Fitting a nanobody to the strands of a bacterial domain

Exposed protein strands pose a mixed chemical problem: their backbone groups need precisely placed hydrogen-bond partners, while their side chains set charges beside greasy surfaces. The site considered here, on a gamma-butyrobetaine hydroxylase-like N-terminal domain-containing protein from Actinomycetota, was made of such strands and their adjoining loops. All structures and binding effects described here were predicted by computation, not measured.

Target sequence: MSPSASERQPDVTDITIERATMELRLEFDDGLSGTIGLTELRLNCPCATCRAARQAGRAPWPTSNSQQTLELTDASLVGAWGLGITWNDGHATGIYPFASLHDWIRLGRPGFTPDSGLGN

Starting nanobody: QVQLQESGGGLVQAGGSLRLSCAASGRISWELIMGWYRQAPGKEREFVATIAGRTITNYADSVKGRFTISRDNAKNTVYLQMNSLKPEDTAVYYCAATNRIRKSGTYPVSDMDYWGQGTQVTVSS

Here is the predicted structure of the unmutated complex.
């Protein structure tokens, strides 16, 4: 539901996994498009566990010393509002709101943190 | 890099059933959308069914209620269960995949990036 016609939340139209560059490409119905690196998505996962790790000064990934290469193993739409991602380290609790991904692309950095600091 | 191999085609009588399989191999199994397309003699290749993730499916109207797509991500395999087959289902069936999620849920032939070689399904009357 859009708050108003002039402030309607842009909706995603396409999400593409770019294998060669290890990026997600997102396209929105307001014409905004861009890419977000898979590693940046993992490090900025919005789930409670990852937020707690960042607040404690720990990177949320890698989760073990043997983890070498990050891979996205699945991605799915969650309702009308978000993208759920499963990673090869077994992490699957992150749901990225499309509004946050739009802000991320528009601002060039994670949309969870610009004015809120480490609120993720 | 993604290689798709169909199997399970053959000759079947009208009203019968077949199950097609498509095994995906290659670098990293993060193809998000897999599907089945078919081409009857003298016709354009057409959409049959797609699956996104484990459960989000879409079907051509001509096969709804008769065909079921499913996948086993651990095996990187997608299946097409075809029931109540009709002679008009006769075609070469192709497996296809793309790494693009469309919010619309619709994946025409032009959206698919990887294709198998096809398997023949022939339904006799």
């Amino acid at each position: 539901m859009s708050p108003s016609a002039s402030e309607r939340q842009p909706d995603v139209t396409d999400i593409t996994i770019e294998r060669a560059t290890m990026e997600l490409r997102l396209e929105f119905d307001d014409g905004l498009s861009g890419t977000i690196g898979l590693t940046e998505l993992r490090l900025n996962c919005p789930c409670a566990t990852c937020r707690a790790a960042r607040q404690a000064g720990r990177a949320p990934w890698p989760t073990s010393n043997s983890q070498q290469t990050l891979e996205l193993t699945d991605a799915s739409l969650v309702g009308a509002w978000g993208l759920g991602i499963t990673w090869n380290d077994g992490h699957a609790t992150g749901i990225y709101p499309f509004a946050s991904l739009h802000d991320w692309i528009r601002l060039g950095r994670p949309g969870f943190t610009p004015d809120s600091g480490l609120g993720n | 890099q993604v290689q798709l191999q169909e199997s399970g085609g053959g000759l079947v009588q009208a009203g019968g059933s077949l199950r097609l399989s498509c095994a995906a191999s290659g670098r990293i199994s993060w193809e998000l959308i897999m599907g089945w397309y078919r081409q009857a003699p003298g016709k354009e290749r057409e959409f049959v069914a797609t699956i996104a993730g484990r459960t989000i499916t879409n079907y051509a109207d001509s096969v709804k209620g008769r065909f079921t797509i499913s996948r086993d991500n651990a095996k990187n395999t997608v299946y097409l269960q075809m029931n109540s087959l009709k002679p008009e289902d006769t075609a070469v069936y192709y497996c296809a995949a793309t790494n693009r999620i469309r919010k619309s849920g619709t994946y025409p032939v032009s959206d698919m990036d990887y294709w198998g070689q096809g398997t023949q399904v022939t339904v006799s009357s």

Residues were numbered sequentially along each chain, not by an antibody scheme. The nanobody's three binding loops are called CDR1, CDR2 and CDR3. Each step made one change to the working design, the best nanobody up to that point.

The first step put glutamine in place of Arg27 in CDR1, and the variant scored below the start. Arg27 had hydrogen-bonded through its backbone to target Arg19. Glutamine has the same backbone, and the variant could not be placed reliably on the target, so the cause remained unclear.

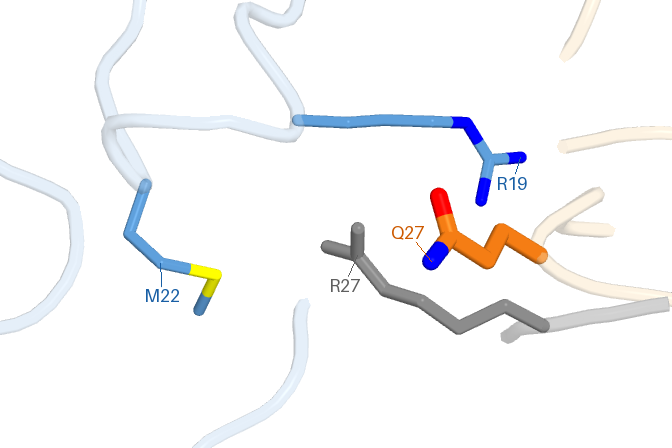
Glutamine (orange) in place of Arg27 (gray), overlaid on the earlier design's pose, with target Arg19 and Met22 in blue. Each close-up shows one of several predicted models, with close polar atoms joined by dashes; the description keeps to bonds found in a majority of the models.

With leucine in place of Ala52 in CDR2, the modelled interface improved greatly, and the change was kept. Alanine had made no consistent contact, whereas leucine reached target Leu77, probably burying hydrophobic surface. In CDR3, Ile101 traded contact with target Ala75 for Ile15, and Lys103 gained contact with target Ala80.

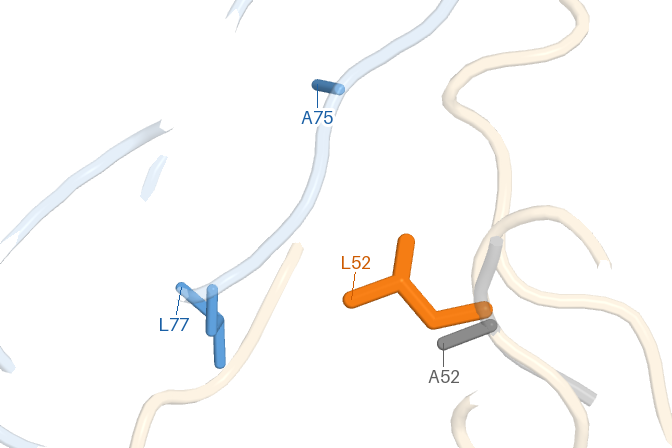
Leucine in place of Ala52, with target Ala75 and Leu77.

Phenylalanine in place of Lys103 was far inferior by the score. The lysine had formed a salt bridge with target Asp11, lain against Val12, Thr13, Ala80 and Phe98, and hydrogen-bonded to the backbones of Thr13 and Ala80. The variant had no dependable pose, plausibly because an aromatic ring supplies neither the charge nor the side-chain hydrogen bond.

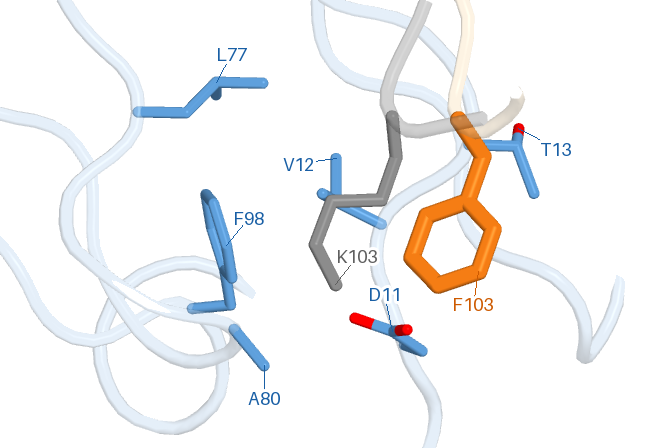
Phenylalanine in place of Lys103, overlaid on the earlier pose, with target Asp11, Val12, Thr13, Ala80 and Phe98.

Asparagine in place of Ile56 in CDR2 scored above the working design and was carried forward. Isoleucine had rested on target Ser76 and Leu77. Asparagine instead hydrogen-bonded to the Leu77 backbone, while binder Leu52 picked up contact with Ser76. Satisfying a backbone polar group appeared to be worth more here than nonpolar contact.

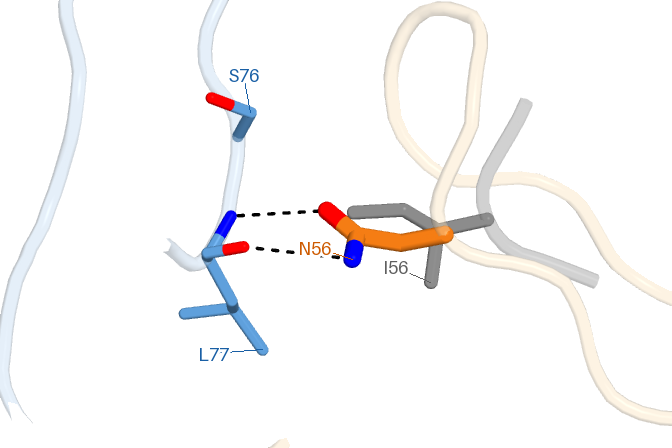
Asparagine in place of Ile56, with target Ser76 and Leu77.

Next came leucine in place of Gly53 in CDR2, and the modelled interface deteriorated sharply. Glycine had only grazed target Asp74 and Ala75. Leucine packed against Ala75, but binder Asn56 lost its hydrogen bond and binder Leu52 its contact with target Ser76, suggesting that the added bulk displaced the loop.

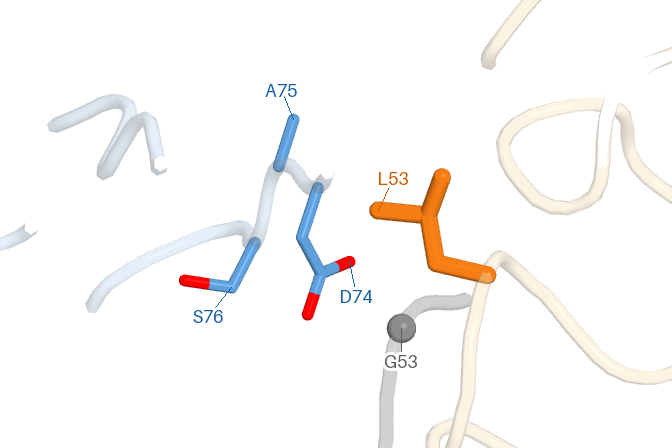
Leucine in place of Gly53, with target Asp74, Ala75 and Ser76.

Valine in place of Lys103 scored far below the working design. It retained the backbone pairing with target Thr13 and touched Val12, Thr13 and Ile15, but gave up the Asp11 salt bridge and the contacts with Ala80 and Phe98. Taken with the phenylalanine result, this suggested that the position needed lysine's long reach and charged tip.

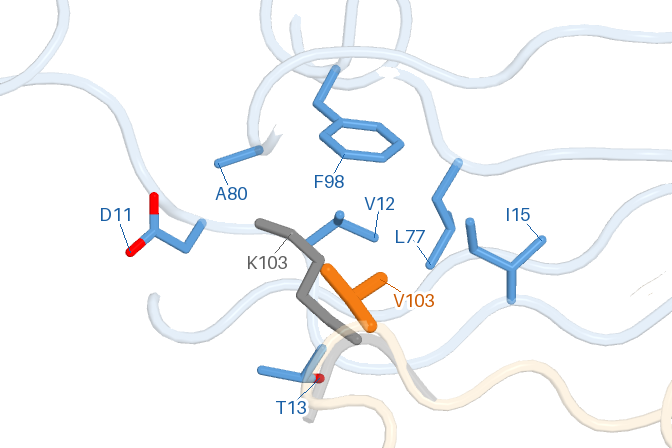
Valine in place of Lys103, with target Asp11, Val12, Thr13, Ile15, Ala80 and Phe98.

Lysine in place of Arg54 in CDR2 left the score essentially unchanged, so arginine stayed. Both residues merely brushed target Asp74, and the swap preserved the positive charge near that acid.

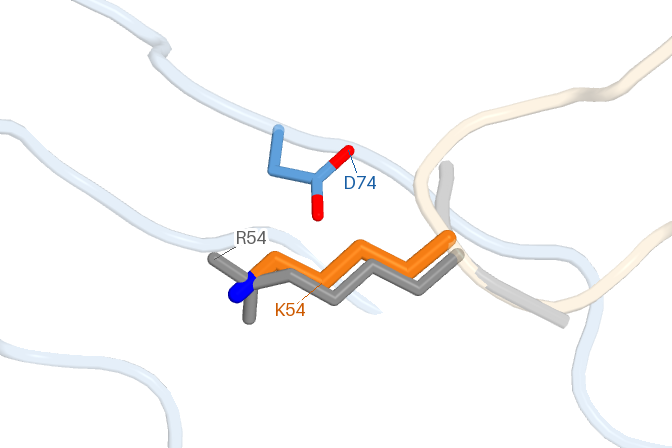
Lysine in place of Arg54, with target Asp74.

Tryptophan in place of Gly53 proved far inferior by the score. Where glycine had sat lightly against target Asp74 and Ala75, the large ring yielded no trustworthy model of the complex. As with leucine, lack of room was a likely cause, although the loop may also have needed backbone angles that glycine adopts easily.

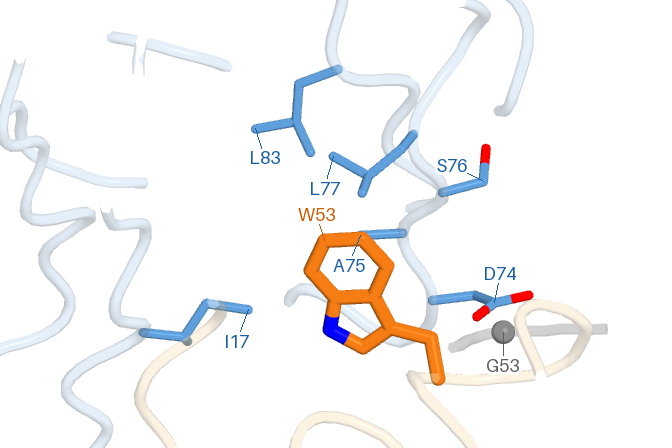
Tryptophan in place of Gly53, with target Ile17, Asp74, Ala75, Ser76 and Leu77.

With phenylalanine in place of Asn99 in CDR3, the modelled interface deteriorated. Asparagine had hydrogen-bonded to the backbone of target Ile17 through both its own backbone and its side chain, whereas phenylalanine only skimmed Ile15 and Thr16. Binder Leu32 and Leu52 also lost contact with target Ile17 and Ser76, respectively. New packing of binder Trp30 against target Leu72, Thr73 and Asp74 apparently did not compensate.

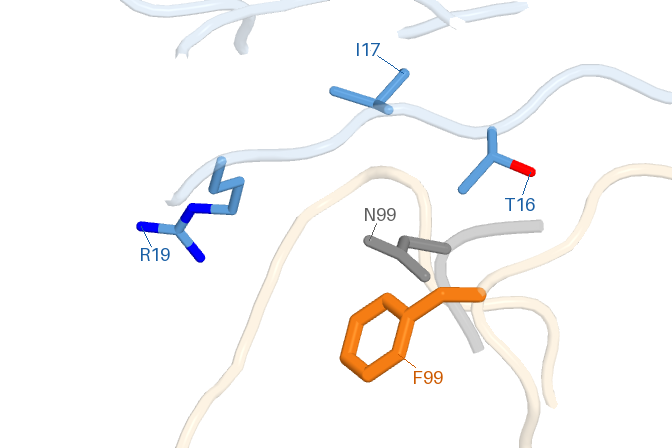
Phenylalanine in place of Asn99, with target Thr16, Ile17 and Arg19.

Tyrosine in place of Trp30 in CDR1 scored about level with the working design and was not adopted. Either ring lay against target Ile17 and Arg19, so the smaller aromatic seemed to do the same job.

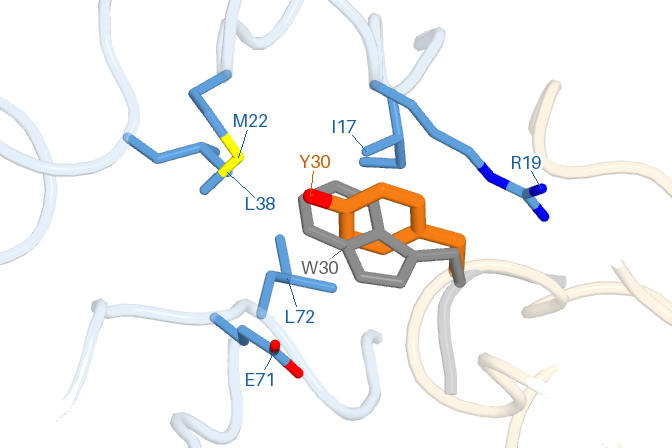
Tyrosine in place of Trp30, with target residues including Ile17, Arg19 and Leu72.

Isoleucine in place of Leu52 scored far below the working design. Leucine had covered target Ser76 and Leu77, while its isomer held no stable contact. The two are similarly hydrophobic, so shape was the probable reason: isoleucine branches next to the backbone, whereas leucine carries its fork farther out.

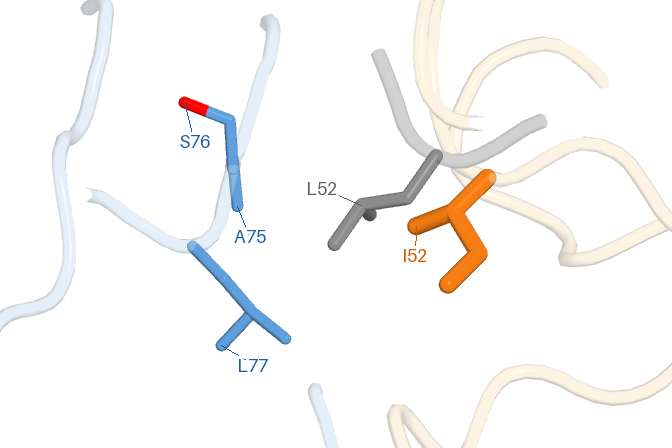
Isoleucine in place of Leu52, with target Ala75, Ser76 and Leu77.

Asparagine in place of Arg102 in CDR3 was inferior by the score. Arginine's salt bridge with target Asp14 gave way to faint contact with Thr13 and Asp14. A short, neutral amide was presumably a poorer partner for that carboxylate.

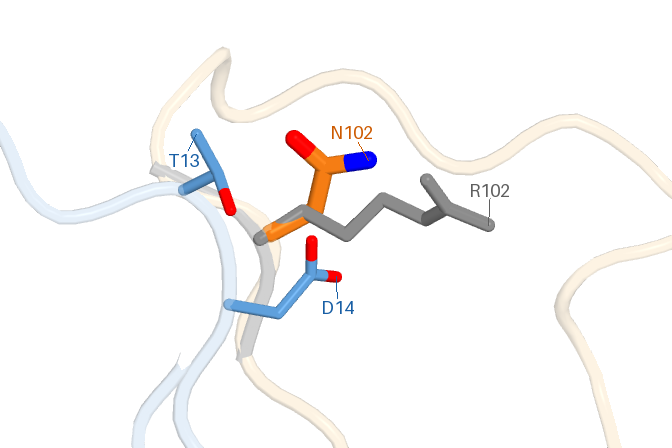
Asparagine in place of Arg102, with target Thr13 and Asp14.

Glutamate in place of Asn56 made no appreciable difference to the score, and asparagine remained. Glutamate also hydrogen-bonded to the backbone of target Leu77 and added contact with Ser76, while binder Ile101 gained contact with target Ile17. The shared hydrogen bond may explain why the two polar residues fared alike.

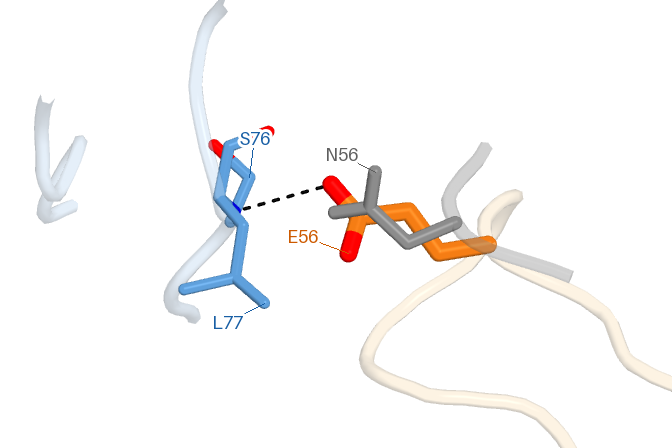
Glutamate in place of Asn56, with target Ser76 and Leu77.

With valine in place of Trp30, the score held roughly steady, and tryptophan was retained. Packing against target Ile17 and Arg19 dwindled to a glancing touch on Arg19. Meanwhile, binder Leu52 reached target Ala75, and Lys75 of the binder's framework met target Asp74. Either these gains offset the loss or the ring had contributed little.

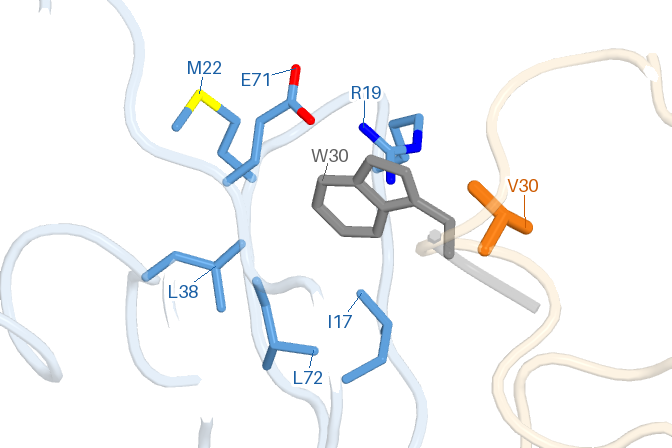
Valine in place of Trp30, with target residues including Ile17, Arg19 and Leu72.

Proline in place of Leu32 in CDR1 was far superior by the score and entered the working design. Leucine had touched target Ile17, Leu72 and Asp74, and proline kept only Ile17. However, binder Ile28 now lay against target Arg19, and binder Trp30 against target Leu72 and Thr73. Proline restricts the backbone, and it may have held the loop in a shape that presented its neighbours better.

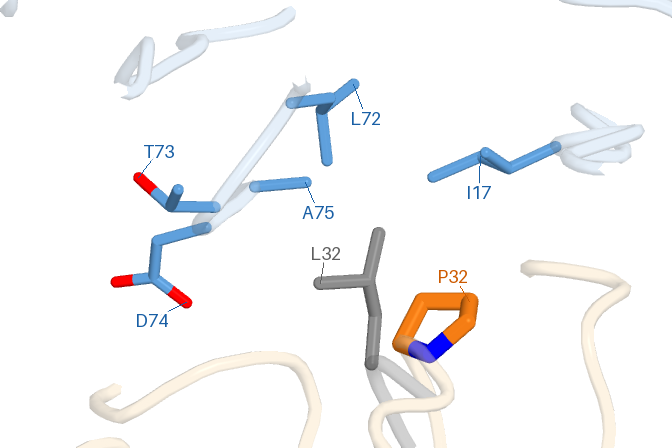
Proline in place of Leu32, with target Ile17, Leu72, Thr73, Asp74 and Ala75.

Glutamine in place of Thr55 in CDR2 scored on a par with the working design and was set aside. Threonine had scarcely reached target Ser76 and glutamine made no lasting contact, consistent with a position at the margin of the interface.

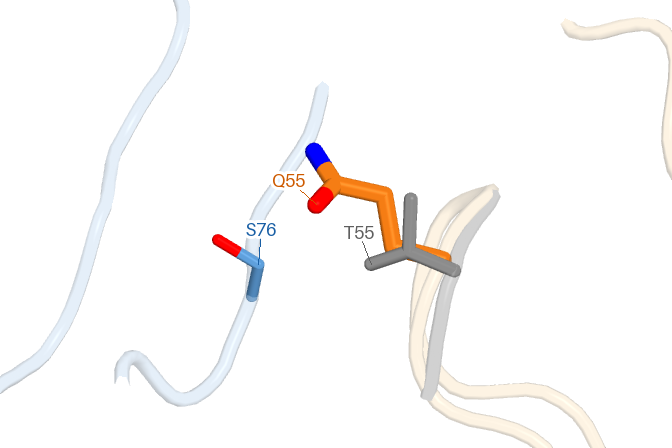
Glutamine in place of Thr55, with target Ser76.

The best design overall carried leucine in place of Ala52, asparagine in place of Ile56 and proline in place of Leu32. It scored far above the start, and its interface was predicted with confidence.

Final nanobody: QVQLQESGGGLVQAGGSLRLSCAASGRISWEPIMGWYRQAPGKEREFVATILGRTNTNYADSVKGRFTISRDNAKNTVYLQMNSLKPEDTAVYYCAATNRIRKSGTYPVSDMDYWGQGTQVTVSS

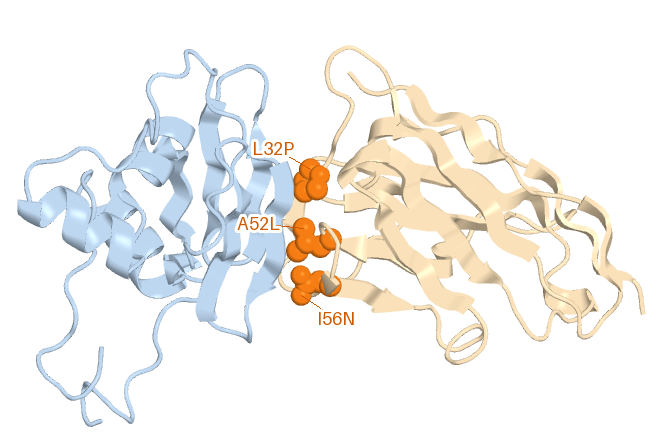
The final complex, with the target pale blue, the binder pale orange and side chains that differ from the start as orange spheres.

The predictions favored a binder whose CDR3 paired with the target's backbone, through Asn99 to target Ile17, Ile101 to target Ile15 and Lys103 to target Thr13. Along that stretch, the best design had a small hydrogen-bonding side chain at 99, a hydrophobic one at 101 (never varied), and long, positive ones at 102 and 103 for target Asp14 and Asp11. Removing either charge, or putting phenylalanine at 99, was unfavorable.

Against the target strand bearing Leu77, the predictions favored leucine at binder position 52, glycine at 53, and a polar side chain at 56 able to bond to the target backbone. Bulk at 53 and alanine or isoleucine at 52 were the things to avoid. In CDR1 they preferred proline at 32 and arginine over glutamine at 27, while binder positions 30, 54 and 55 tolerated the replacements tried.